Side-chain replacements in a minibinder against RNA 2',3'-cyclic phosphodiesterase

The target is RNA 2',3'-cyclic phosphodiesterase from a Bacteroidales bacterium.

Target sequence: MSDLLRTFIAFKIKPESELLKILSLFKQELNGENIKWMDPGNMHLTLKFLGDTLPGQVSLIRTVLERVAGTFPVISFKLNGVGYFQRGRFPNVIFIKADNSELLCKLAEELDNQLQEFGFPKEQKRFNPHLTIGRIKYLNDKFEFKRLVESYKNYQFQKEICREIIFYRSILKPQGAEYKSLAQFELR

Starting binder sequence: MSKEKRDKVLDVFAEFAKKYPKEYKKLMELVSEAGVENIEELYDYVMKNKKKKGYPWLYILYKMLKKL

Structure prediction before any mutation:
Amino acid sequence: MSDLLRTFIAFKIKPESELLKILSLFKQELNGENIKWMDPGNMHLTLKFLGDTLPGQVSLIRTVLERVAGTFPVISFKLNGVGYFQRGRFPNVIFIKADNSELLCKLAEELDNQLQEFGFPKEQKRFNPHLTIGRIKYLNDKFEFKRLVESYKNYQFQKEICREIIFYRSILKPQGAEYKSLAQFELR
Amino acid sequence: MSKEKRDKVLDVFAEFAKKYPKEYKKLMELVSEAGVENIEELYDYVMKNKKKKGYPWLYILYKMLKKL
């Protein structure tokens, strides 16, 4: 029996100097908290999380991605504002918001539609484009965390141009997740 | 294989997955073990293995693909 891959489809994001500066500030201000910060080299905007993937499914997924990417123009969007997700009452992810580009949402929806035919269920939650910058294990001071995030809720970070989508494999290592590109597909 | 034919082949696999979900999952396991890396190789696998013992549904898939 072949081992399952853990896969997702994303736009790679290269953080610029302002984002790196604010990330450093957050690391310093929250240094007493248990947060696993994202390596700048791994930063991305997820378009579709596939999860458990048989190696044999890779060929079908690649063909879907090539088809879908070929029908979309290059997509522009902005990274602005810091937010967080919660599990129950506990913040678990700190992120930077992406604006609601109509084309970005349409791309995510089209991927969702075509991949469900091959055993990858459609996302039930509304597409919420974002750049994860950290995963929170626990917070000793939730009030200070929320106050810091609130102070950057409208901060302008950088503009993005999505020229290709990447089919990633996620490999969990002791030092954190490693992302390996399985394929890339240019938008038109 | 032309881009147009790849799309049609993909659509056949989507139809197969819908009609025969258990068999589709088993096919994905078989082609994983065989090291299939692209849709052309996936197509060829079905053509070469259409009469594979214990997998009569491969012949069904072969017939669906042959119509292309």

Every structure and every change in binding described here is a computed prediction, not a measurement.

The first trial makes the replacement L10M in helix 1 of the binder, and predicted affinity falls sharply. In the starting design, which remains the baseline, L10 sits against a largely nonpolar patch formed by target L60, T63, V64 and F118. With methionine, the binder cannot be placed reliably on the target. Both side chains are hydrophobic, so the patch probably depends on leucine's compact, branched shape.

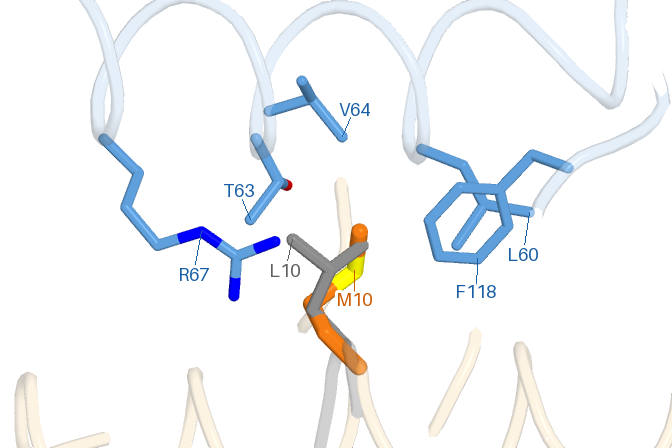
L10M with target L60, T63, V64, R67 and F118, showing the old side chain in gray, the new one in orange and target residues in blue. The close-ups each come from a single predicted structure, whose polar contacts are dashed; the discussion ignores those that don't recur across predictions.

The next trial, D11E+Y24F, also brings a large fall in predicted affinity. Binder D11 forms a salt bridge with target R67, whereas the longer glutamate only grazes it. On binder helix 2, F24 still lies against target L60 and F118 but lacks the hydroxyl with which tyrosine hydrogen-bonds to the F118 backbone. Binder L10 also loses touch with target L60. Either lost polar interaction could be costly, and this trial cannot separate them.

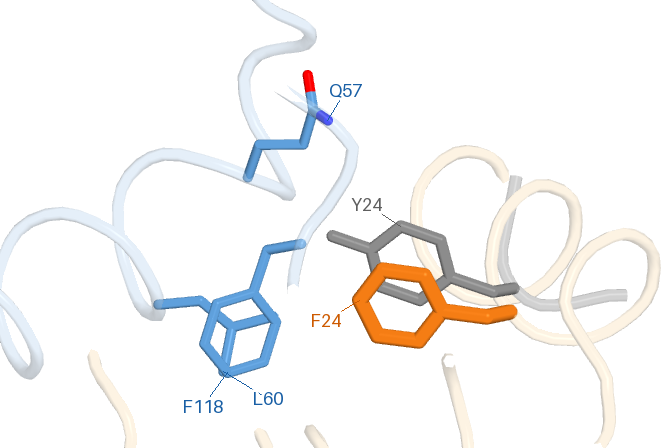
Y24F beside target Q57, L60 and F118.

With L10Y, predicted affinity falls far below the baseline. Leucine's contacts with the nonpolar patch give way to a complex too uncertain to interpret. A bulky ring with a polar tip plausibly fits poorly here, and together with the methionine result this suggests a site that is particular about shape.

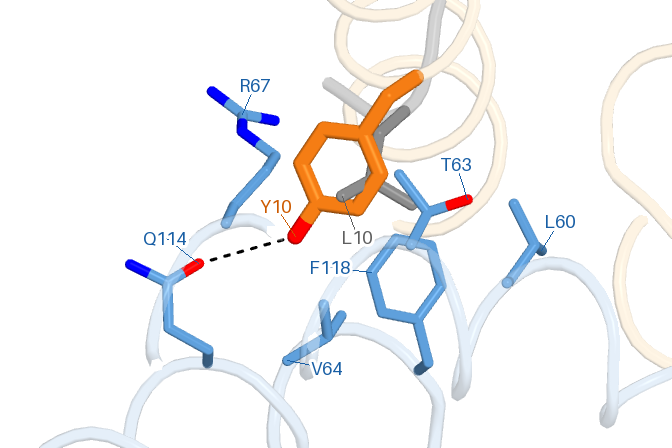
L10Y among target L60, T63, V64, R67, Q114 and F118.

E37A+I39N comes next, and predicted affinity drops steeply. In the baseline, the binder's loop residue E37 only brushes target S59 and R62, while I39 on helix 3 rests against target T63. The variant has no dependable binding position. Putting a polar amide where isoleucine makes close contact is a reasonable suspect, but the loop replacement may contribute too.

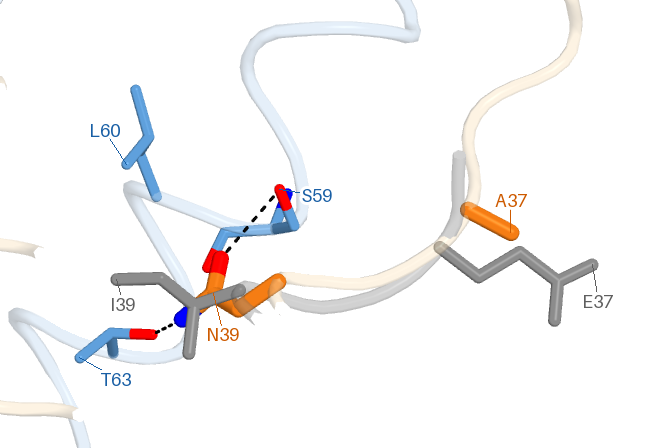
E37A+I39N with target S59, L60 and T63.

When E29I is tried on helix 2, predicted affinity rises. Both the old glutamate and the new isoleucine lie against target L54, so the partner stays the same while the chemistry changes. A hydrocarbon side chain is presumably a better neighbor for leucine than a carboxylate, which is costly to shield from water. E29I becomes part of the baseline.

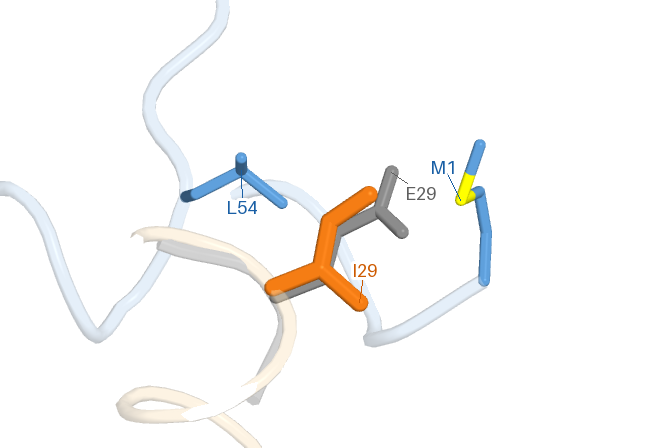
E29I near target M1 and L54.

Adding S32A+V36I to this baseline lowers predicted affinity greatly. Binder S32 touches target P55 and hydrogen-bonds to the backbone of G56; alanine keeps the proline contact but cannot make the bond. In the binder's loop, V36 skims target P55 and S59, while I36 has no consistent partner. Binder M28 gains contact with target G56, but binder L10 and I29 lose target L60 and L54, respectively. The missing hydrogen bond seems the likeliest cause, although it is not tested alone.

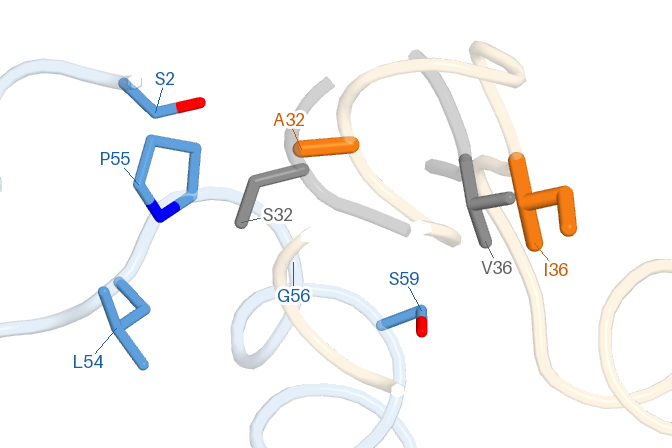
S32A+V36I with target S2, L54, P55, G56 and S59.

For E33Y+L42I, predicted affinity falls. Binder position 33 trades a marginal contact with target S2 for a fuller one with M1, and position 42 meets target L60 as either isomer. Binder R6 and I39 even gain contacts, with target T63 and L60, respectively. The contacts do not explain the decline, which is a reminder that touching more of the target need not help.

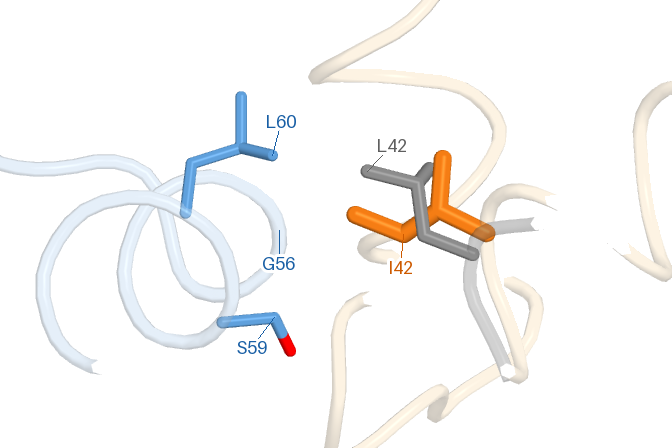
L42I beside target G56, S59 and L60.

The single replacement D11Q produces a large drop in predicted affinity. Aspartate pairs its negative charge with target R67, whereas neutral glutamine makes no lasting contact with the target. The neighboring binder residue L10, which reaches target R67 in this baseline, loses that contact as well. With nothing else replaced, this is good evidence that the salt bridge matters. The earlier glutamate kept the charge yet also lost the bridge, so side-chain length probably counts too.

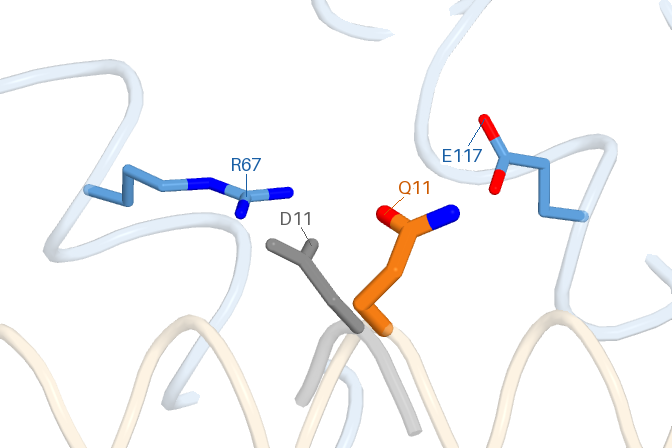
D11Q with target R67 and E117.

Combining L10M+A14V sends predicted affinity far down. In the baseline, binder L10 occupies the nonpolar patch and A14, a helical turn away, fits against target E117 and F118. No trustworthy arrangement emerges for the variant. Valine might crowd a space suited to a methyl group, but L10M was already very damaging alone, so little can be concluded about A14V.

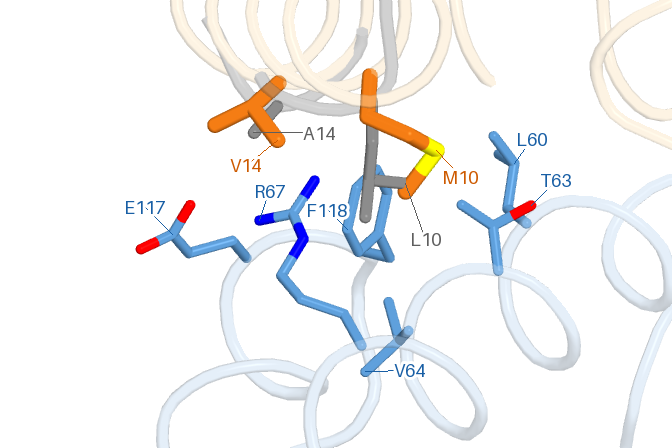
L10M+A14V among target L60, T63, V64, R67, E117 and F118.

The trial of A14V+S32V likewise ends in a steep fall in predicted affinity. The modelled complex is too doubtful to supply new contacts. Both replacements put a beta-branched side chain into a helix where a small residue meets the target, and V32 has no hydroxyl to offer the backbone of target G56. Crowding, poorer helix formation or the missing bond could each be responsible.

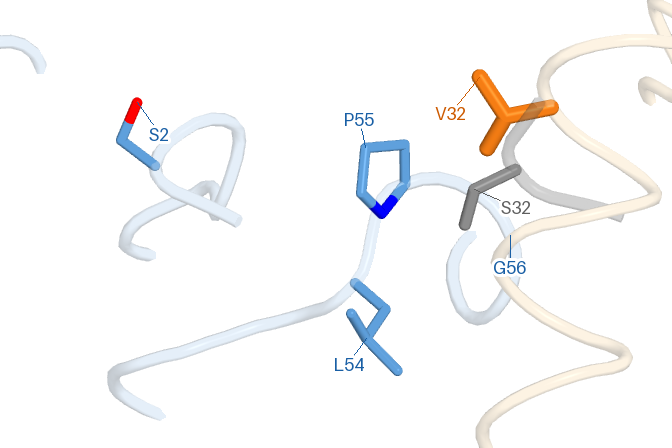
S32V near target S2, L54, P55 and G56.

With K3V+E37T, predicted affinity rises. Binder K3 touched target E66 at the start but has no stable partner in the current baseline, and valine finds none either. Binder T37, like the glutamate before it, only grazes target S59 and R62. Elsewhere, binder R6 gains target T63 while binder L10 loses target L60. These shifts give no clear reason for the gain, and neither replacement can be credited alone. Both join E29I in the baseline.

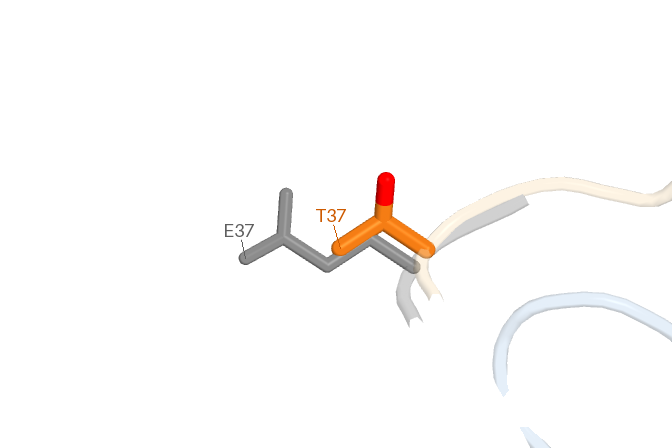
E37T on the binder, with no target residue near enough to be drawn.

Next is R6Y+D11Y, for which predicted affinity falls heavily. Binder R6 ordinarily forms a salt bridge with target E66 and lies along T63 and R67, while binder D11 pairs with target R67. The tyrosines remove both complementary charges and add bulky rings, and the binder no longer takes up a well-defined position. The result fits the lesson of D11Q, although it cannot show how much R6 contributes by itself.

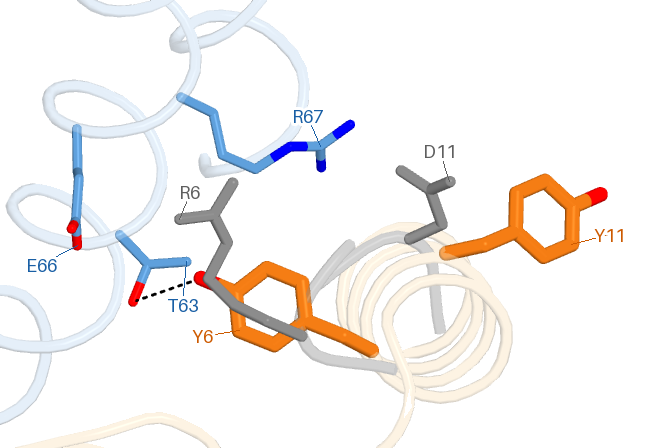
R6Y+D11Y with target T63, E66 and R67.

D7E+T37L lowers predicted affinity. Glutamate at binder position 7 leans on target R67 just as aspartate does, and L37 remains peripheral, brushing target V58 in addition to S59 and R62. Binder L10 regains target L60 but loses R67, and binder R6 loses target T63. Helix 1 may be sitting a little differently, but the contacts point to no definite cause.

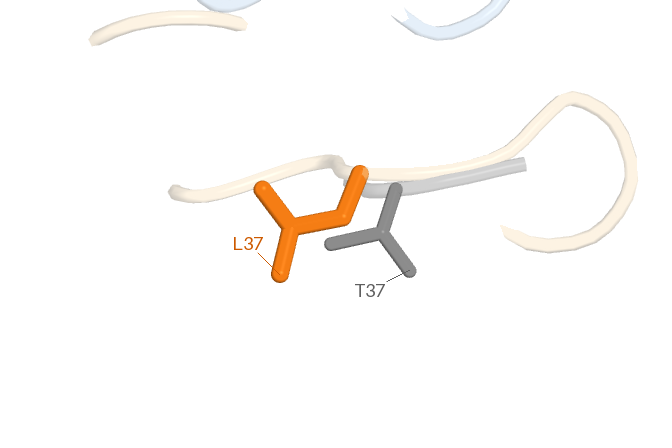
T37L on the binder, with no target residue within drawing distance.

On helix 3, I39A+L42F makes predicted affinity fall a long way. Binder I39 and L42 normally meet target T63 and L60, respectively, and with the replacements the binding geometry becomes uncertain. Alanine may leave a gap, and phenylalanine may be too large for its site. As in the earlier trial that removed I39, a second replacement prevents assigning the loss to that position.

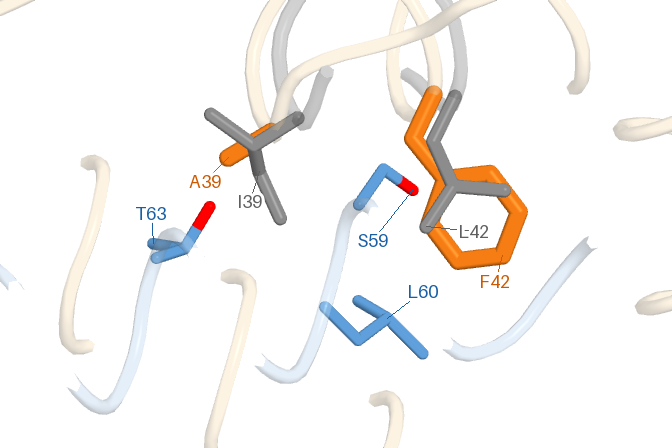
I39A+L42F beside target S59, L60 and T63.

After V31A, predicted affinity is essentially unchanged. Valine on binder helix 2 rests against target G56, and the shorter alanine hardly reaches it. That contact apparently contributes little, so not every residue at the interface is equally sensitive. The baseline keeps V31.

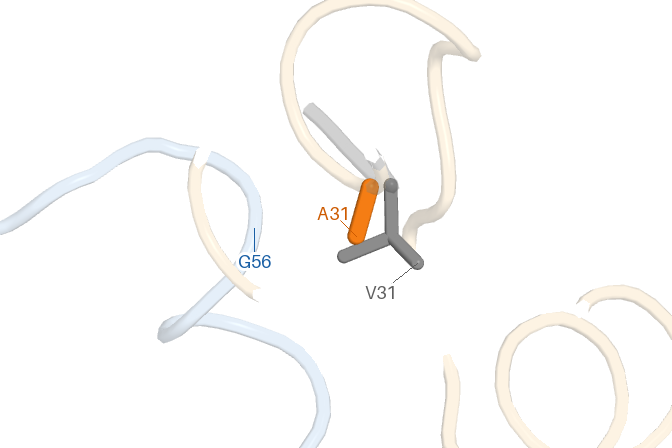
V31A next to target G56.

With D7F+N38I, predicted affinity rises. Binder D7 touches only target R67, whereas phenylalanine spreads across T63, E66 and R67. The ring can plausibly cover the threonine methyl group and the aliphatic stems of the charged side chains, and removing a negative charge near target E66 may also help. In the binder's loop, I38 lightly touches target R62 as well as S59, which asparagine already grazed. Binder L10 recovers target L60, while binder R6 loses target T63. F7 offers the more obvious explanation, but its effect is not isolated, and both replacements are carried forward.

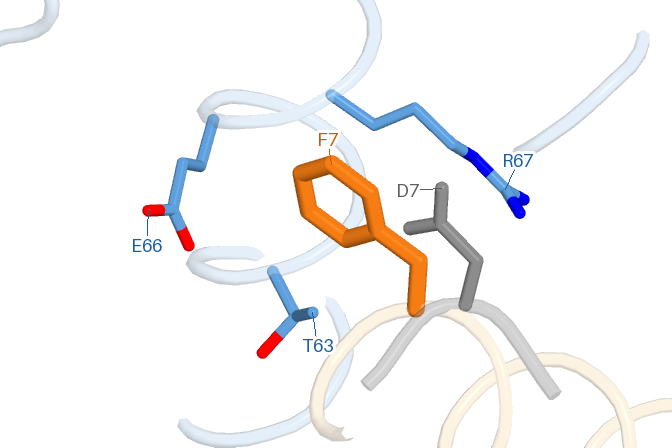
D7F with target T63, E66 and R67.

The best design overall carries K3V+D7F+E29I+E37T+N38I. Its predicted affinity is far above that of the starting binder, and its interface is modelled with confidence.

Final binder sequence: MSVEKRFKVLDVFAEFAKKYPKEYKKLMILVSEAGVTIIEELYDYVMKNKKKKGYPWLYILYKMLKKL

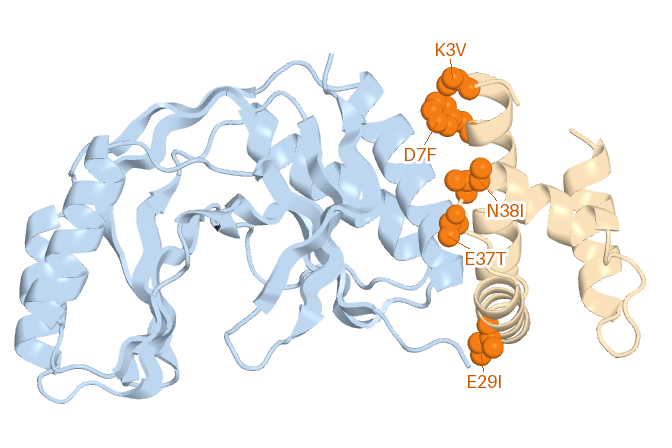
The whole final complex, with the target in pale blue, the binder in pale orange and the side chains that differ from the start as orange spheres.

The predictions favor a binder that fits closely over the nonpolar surface around target L60, T63, V64 and F118. Leucine at binder position 10 is strongly preferred to methionine or tyrosine, and binder F13, A14, Y24, M28, I39 and L42 complete the cover. Beside this patch, the favored design keeps the salt bridges from binder D11 to target R67 and from binder R6 to target E66, with the clearest evidence for the aspartate. It also keeps the hydroxyls of binder Y24 and S32, which bond to the target backbone at F118 and G56, although their value is inferred from paired replacements.

The predicted gains lie around that core. Isoleucine at binder position 29 suits target L54 better than glutamate does, and phenylalanine at position 7 is favored in company with I38. Binder V3 and T37 help as a pair for no evident structural reason, while position 31 accepts either valine or alanine. The predictions argue against reshaping binder L10 or neutralizing D11 and, less directly, against removing the backbone-binding hydroxyls, enlarging A14, or altering I39 and L42.